# Reading a minibinder interface, one variant at a time

The target is a CASTOR ACT domain-containing protein from Microbulbifer.

Target sequence: MNAQVKIDQLLLRLTPILDREVLGLCVLDESQLKEHLAHCRCIFREREGISALLPRHIAEQEQLSVSDDYRQITLQFVDGVEAPGLTATILRELADAGIQANVVSARYHEHILVRARDATRAMQILYGISNRLQYS

Starting minibinder: MRAIVDIGDYRALVQNGDGPDSPIVITKLKKNKKGQYEYEGYEYVDKDAPPDEVIEAAEEFIS

All structures and outcomes here are computed, so statements about binding describe the predicted quality of the interface and have not been tested by experiment.

## The loop at position 18 and the binder's strands

The first step, D18A in a binder loop, is predicted to boost binding greatly. Asp18 hydrogen bonds to the target's Gln72 and Thr74 and makes a backbone hydrogen bond to its Asp19, but it also holds a negative charge close to that same aspartate. Alanine gives up the bonds and only grazes these residues, while the binder's Leu13 gains contact with target Tyr127. The likely lesson is that hydrogen bonds do not always repay the cost of bringing like charges together. This variant becomes the current lead.

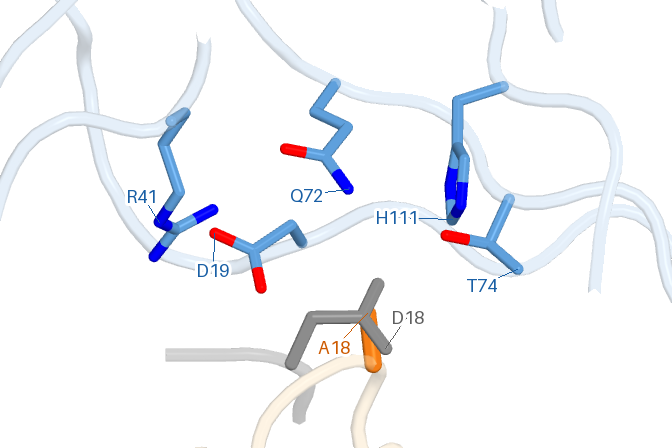
D18A beside target Asp19, Gln72 and Thr74, with the old side chain in gray, the new one in orange and target residues in blue. Dashes in these pictures mark polar contacts in a single prediction; the discussion ignores those that don't recur across predictions.

The next step combines R2H in strand 1, A18V in the loop and E59Q in the helix, and is predicted to diminish binding. Histidine keeps Arg2's backbone pairing with target Asp8 but loses its salt bridge and its packing against Asp8 and Gln9. Val18 reaches target Ile17 and Thr74, while the binder's Gln15 and Val25 lose touch with Ile17. Gln59 rests on target Ala3 as the glutamate does. Either the missing salt bridge or the rearrangement around Ile17 could be responsible.

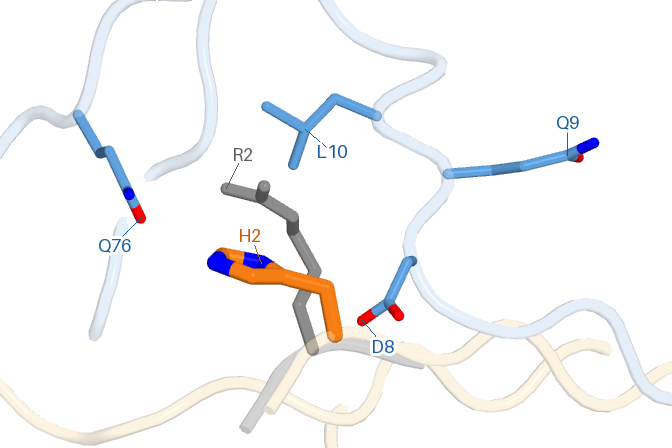
R2H shown with target Asp8, Gln9, Leu10 and Gln76.

With Y44R, in strand 4, binding is predicted to diminish sharply. In the current lead, Tyr44 lies against the target's Asp19 and Arg20, and hydrogen bonds to Arg71 and to the backbone of Leu18 and Asp19. The arginine variant cannot be placed reliably on the target. Plausibly, a flexible positive side chain is a poor substitute for a flat ring next to the target's own arginines.

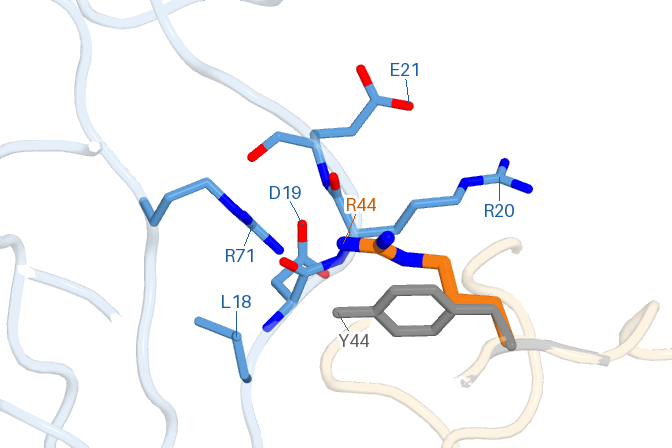
Y44R overlaid on the current lead's pose, near target Leu18, Asp19, Arg20 and Arg71.

Together, R2Q, L29A and Y39R, in strands 1, 3 and 4, are predicted to diminish binding. Leu29 and Tyr39 normally cover Tyr127 on a target helix, with Tyr39 also meeting Met123 and Gln124. In the variant the binder moves: Arg39 forms salt bridges with target Glu82 and Glu110, Ala29 brushes Val81, and Gln2 leaves Asp8 for Leu12 and the backbone of Leu133. The new salt bridges apparently do not make up for the original contacts, though no single edit can be blamed.

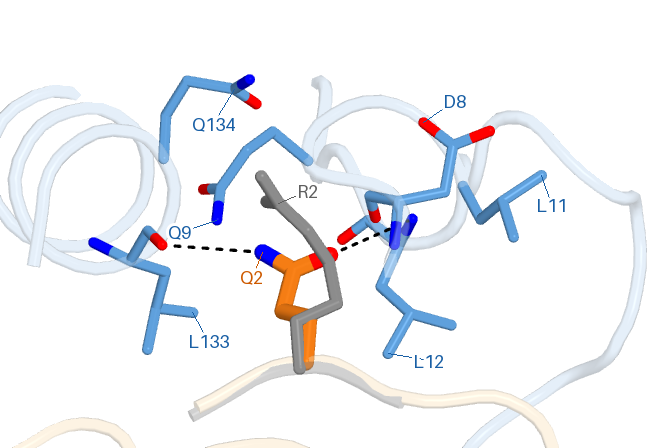
R2Q with the earlier binder overlaid on the new pose, near target Asp8, Leu12 and Leu133.

The step pairing A3Q and D6N in strand 1 with Y44I in strand 4 is predicted to diminish binding greatly. In the current lead, the binder's Ala3 hardly meets the target, and Asp6 pairs with target Gln4 through backbone atoms that asparagine also has. The variant has no dependable modelled pose. Suspicion falls on replacing the Tyr44 ring with a branched aliphatic side chain, but the accompanying edits may contribute.

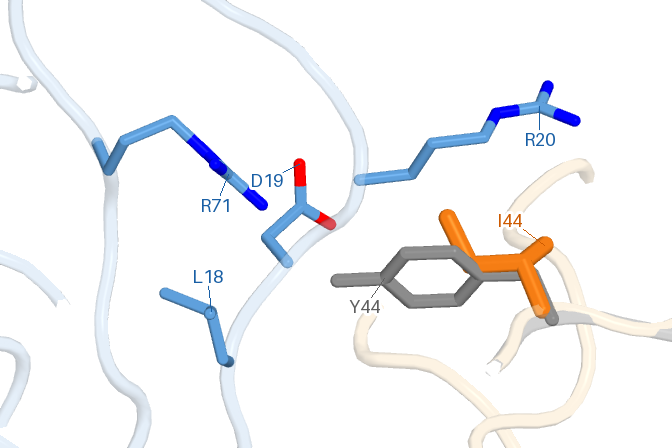
Y44I superimposed on the current lead's pose, with target Leu18, Asp19, Arg20 and Arg71.

## Strand 1 and the target's N-terminal segment

Making R2A, R11F and Y37N at once, in strands 1, 2 and 4, is predicted to diminish binding. Ala2 keeps the backbone pairing with target Asp8 but loses the salt bridge and the contacts with Gln9 and Leu10. Phe11 removes a positive charge near target Lys6 without finding a lasting partner, and Asn37 preserves the backbone hydrogen bond to target Asn131. The loss of Arg2's side chain is a reasonable explanation, although it is not isolated here.

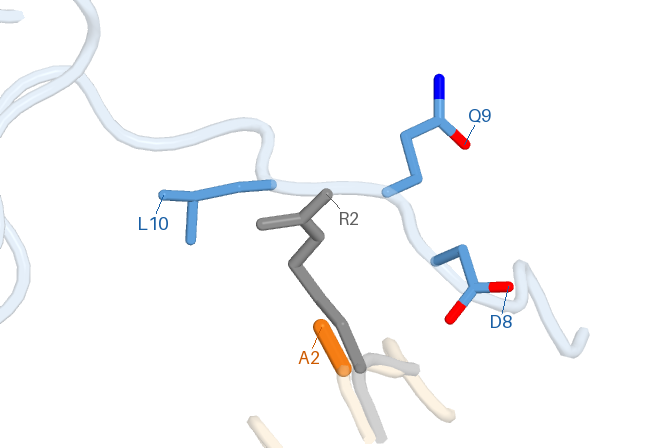
R2A alongside target Asp8, Gln9 and Leu10.

On its own, the strand 1 edit I4K is predicted to diminish binding. Ile4 pairs its backbone with target Lys6 and leans against Leu11, whereas lysine holds no stable contact. The binder's Arg11 is no longer close to target Lys6, but that is evidently not enough to compensate. A positive charge probably fits poorly between a leucine and another lysine.

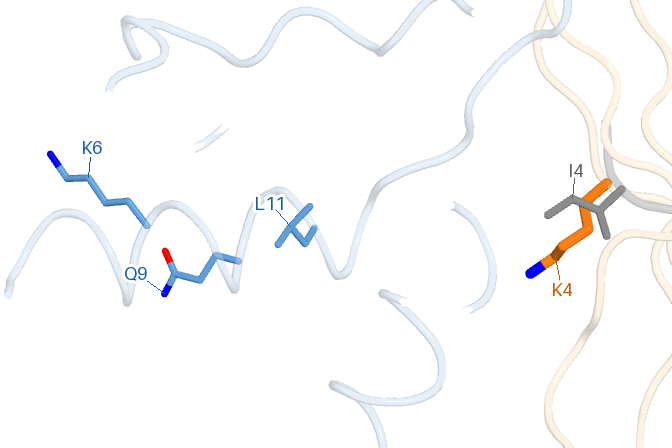
I4K among target Lys6, Gln9 and Leu11.

## Strand 4 and the target's C-terminal helix

Y39L is predicted to leave binding about the same. Leucine meets the same target residues as tyrosine, namely Met123, Gln124 and Tyr127, which suggests that this patch can do without the ring and hydroxyl. Elsewhere, the binder's Ser22 gains a hydrogen bond to target Arg41 and its Leu13 loses contact with Tyr127. The current lead keeps Tyr39.

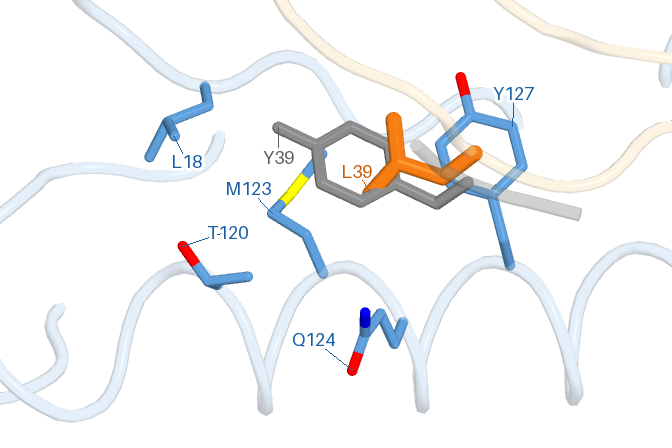
Y39L facing target Met123, Gln124 and Tyr127.

Predicted binding also holds steady with Q36Y. Gln36 lies against target Asn131 and Tyr135, while tyrosine retains only the Tyr135 contact, and the binder's Arg2 slips off target Leu10. An aromatic ring seems to add nothing at this end of the helix, and the edit is not kept.

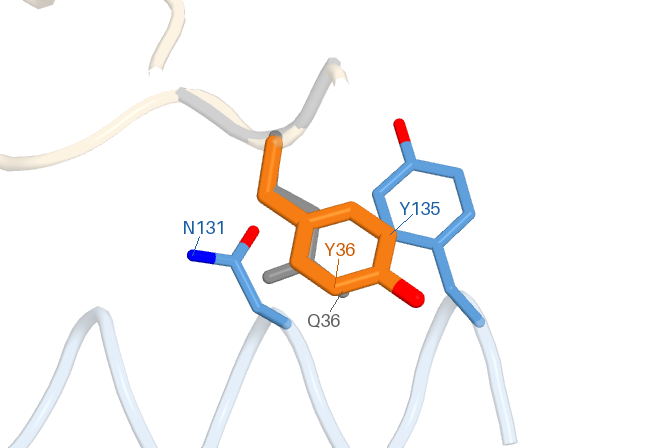
Q36Y next to target Asn131 and Tyr135.

E38D, which shortens an acidic side chain by one methylene group, is predicted to boost binding. Glu38 has no persistent target contact, and Asp38 only skims target Asn131, so the contacts do not explain the gain. The current lead now carries D18A and E38D.

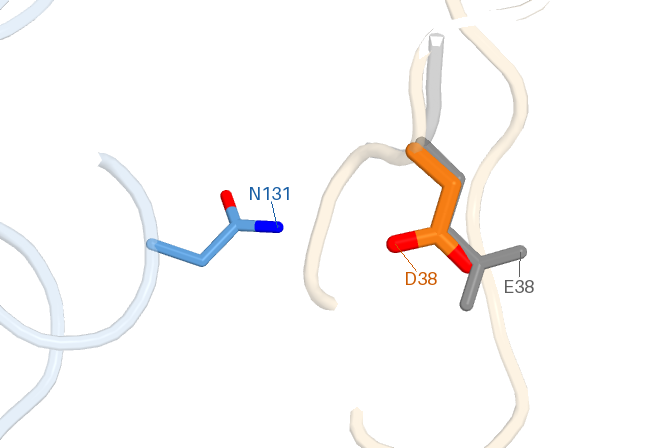
E38D shown with target Asn131.

## The binder's helix, loop and central strands

The combination of V5I in strand 1, D38S in strand 4 and E59L in the helix is predicted to diminish binding steeply. Ile5 maintains the contact with the target's own Val5, Ser38 has no regular partner, and Leu59 makes less contact with target Ala3 than glutamate does. The binder's Ile4 gains target Gln9, but Arg2 loses its salt bridge to target Asp8. These modest changes do not clearly account for so large a drop, and the edits cannot be separated.

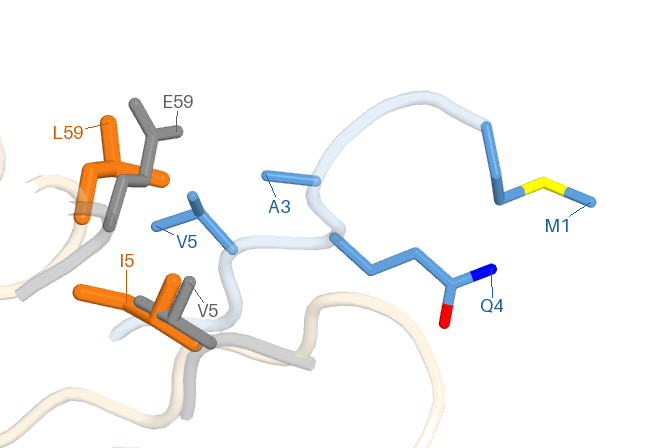
V5I and E59L with target Met1, Ala3, Gln4 and Val5.

The combination of G19L in the loop, V25T in strand 3 and Y42E in strand 4 is predicted to boost binding. Leu19 reaches target Arg41, where glycine offers no side chain; the aliphatic stem of an arginine can make a useful packing surface. Thr25 and Glu42 retain their predecessors' contacts with target Ile17 and Leu18, respectively.

The binder also shifts. Its Leu13 now touches target Thr15, and its Gln15 hydrogen bonds to that threonine's side chain and backbone. Meanwhile, strand 1 loses its backbone pairing with target Lys6 and Asp8, along with the Arg2 salt bridge. The gain belongs to the edits as a group, and all three pass into the current lead.

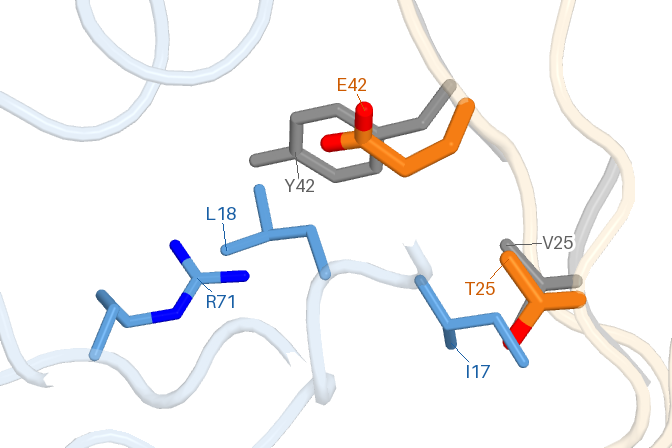
V25T and Y42E near target Ile17, Leu18 and Arg71.

For the loop edit N16R, predicted binding is essentially unchanged. Asn16 sits at the fringe of target Ile17 and Gln76, and arginine merely brushes Ile17. The pose moves, restoring strand 1's pairing with target Lys6 and Asp8 at the expense of the contacts with target Thr15. The two arrangements may be of similar quality, and the current lead keeps Asn16.

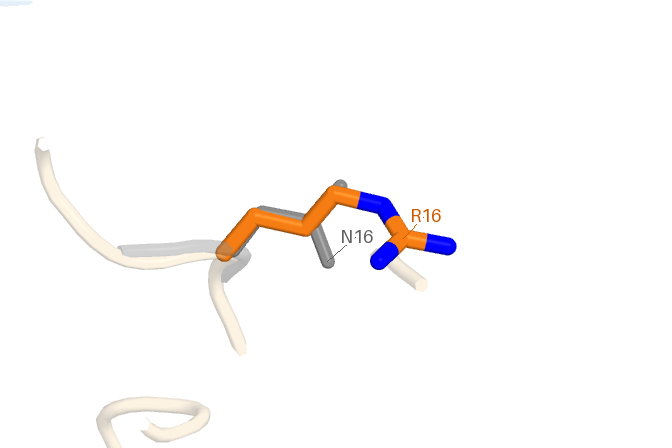
N16R, with no target residue near enough to be drawn.

Back in strand 1, I4A is predicted to make little difference to binding. In the current lead, Ile4 no longer has a stable target contact. Alanine recovers the backbone pairing with target Lys6, and the binder's Asp6 pairs with target Gln4. A large hydrophobic side chain thus seems dispensable here in this design, but the edit is not carried forward.

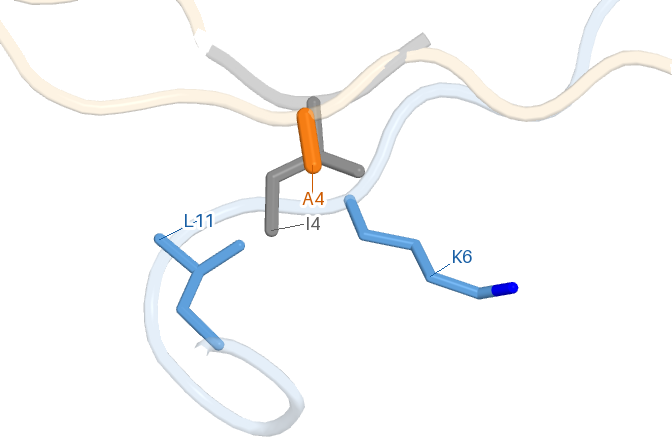
I4A beside target Lys6 and Leu11.

## Across the sheet, from the target's Arg20 to Tyr127 and Leu10

Y44Q is predicted to diminish binding severely. Glutamine still touches target Arg20, but loses the tyrosine's packing against Asp19 and its hydrogen bonds to Arg71 and the Leu18 backbone. The binder shifts, regaining strand 1 pairing and leaving target Thr15. Glutamine can form hydrogen bonds, but it lacks the broad, rigid face that this site appears to prefer.

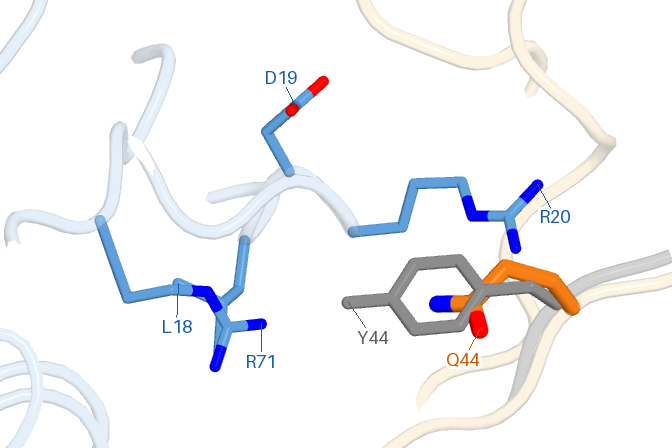
Y44Q with target Leu18, Asp19, Arg20 and Arg71.

In strand 3, L29P is predicted to diminish binding greatly. Leu29 rests against target Tyr127, and no trustworthy placement emerges for the proline variant. Proline lacks a backbone amide hydrogen and restricts backbone angles, so it may distort the binder's sheet as well as removing the leucine contact.

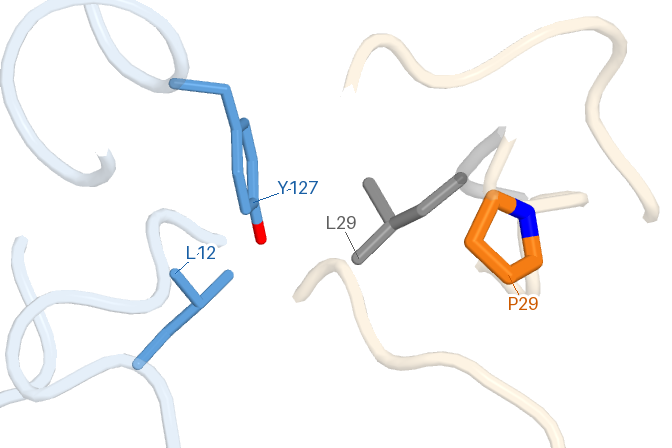
L29P overlaid on the current lead's pose, near target Leu12 and Tyr127.

The step Y39M is predicted to diminish binding. Methionine touches target Met123, Gln124 and Tyr127 just as tyrosine does, and the binder's Arg2 even regains contact with target Asp8 and Gln9. The contacts therefore leave the result unexplained. Methionine's flexibility may cost more than that of tyrosine or leucine, although the leucine comparison comes from an earlier lead.

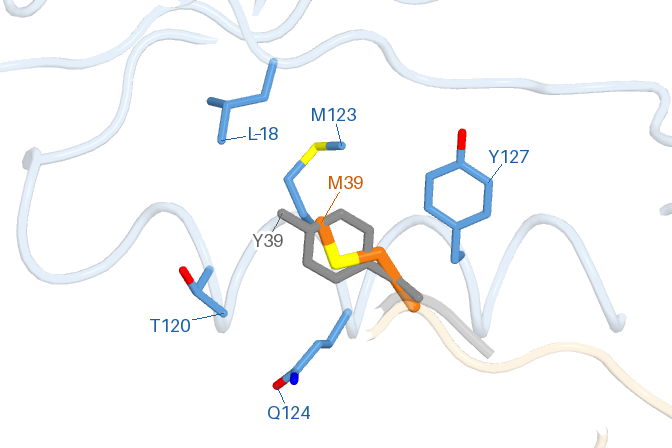
Y39M against target Met123, Gln124 and Tyr127.

With Y44F, predicted binding stays about level. Phenylalanine loses the hydrogen bonds to target Leu18 and Arg71 but still lies against Asp19 and Arg20. The binder shifts much as it does with glutamine, trading target Thr15 for strand 1 pairing, so that movement alone is unlikely to explain the glutamine result. The comparison suggests that the ring matters more than the hydroxyl. Tyr44 remains in the current lead.

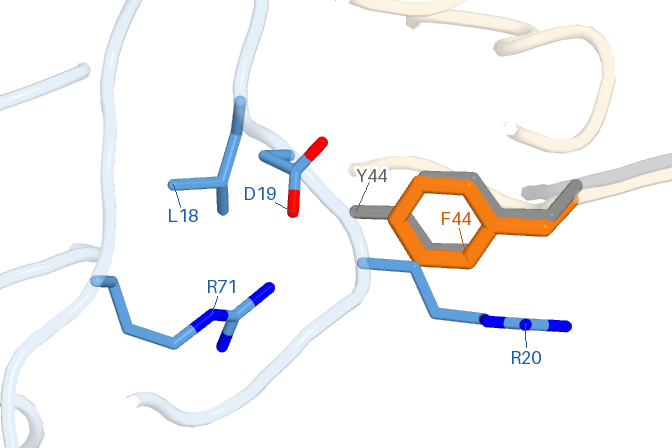
Y44F among target Leu18, Asp19, Arg20 and Arg71.

I4H is predicted neither to boost nor to diminish binding appreciably. Histidine reaches target Leu10, where isoleucine has no steady partner, and the binder's Arg2 and Tyr39 pick up target Val78 and Thr120, respectively. Added contacts need not mean a better interface, and Ile4 stays.

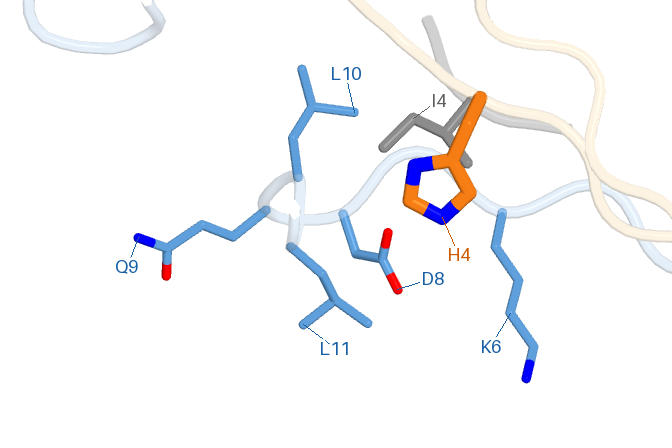
I4H alongside target Lys6, Asp8, Gln9, Leu10 and Leu11.

## The whole interface

The best design overall carries D18A, G19L, V25T, E38D and Y42E. Together these edits are predicted to boost binding greatly over the start, and the interface is modelled with confidence.

Final minibinder: MRAIVDIGDYRALVQNGALPDSPITITKLKKNKKGQYDYEGEEYVDKDAPPDEVIEAAEEFIS

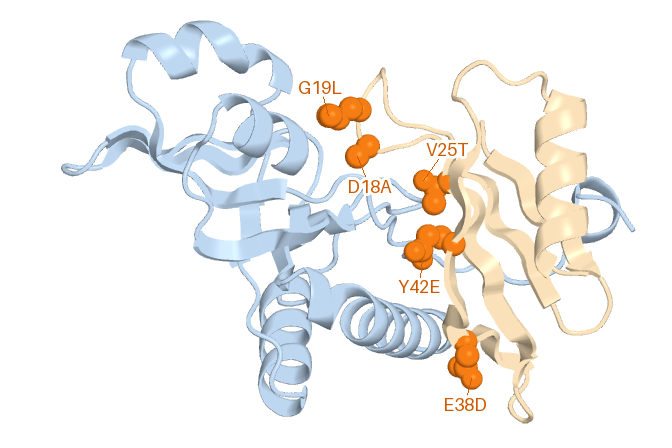
The final complex, with the target in pale blue, the binder in pale orange and side chains that differ from the start as orange spheres.

The predictions favor a binder sheet that spans two target surfaces. The first is the loop from Thr15 to Arg20. Here binder position 44 is best given an aromatic ring: tyrosine and phenylalanine both serve, whereas arginine and glutamine fare far worse. Position 18 does much better with small, neutral alanine than with an aspartate beside target Asp19. The binder's Leu13, Gln15, Pro23, Thr25 and Glu42 line this loop, and Leu19 reaches target Arg41, although Leu19, Thr25 and Glu42 are supported only as a set.

The second surface is the target helix around Tyr127, covered by the binder's Thr27, Leu29 and Tyr39, with the Tyr37 backbone bonded to target Asn131. The predictions favor keeping leucine at 29 and tyrosine at 39, where leucine is also tolerated in an earlier lead and methionine does less well. They prefer aspartate to glutamate at 38, for no evident structural reason.

Strand 1's pairing with the target comes and goes among designs of similar predicted quality, so it appears negotiable, though lysine at position 4 is unfavorable in the paired arrangement. Above all, the predictions argue against an acid next to target Asp19, a proline at position 29 in strand 3, and the loss of the ring at position 44.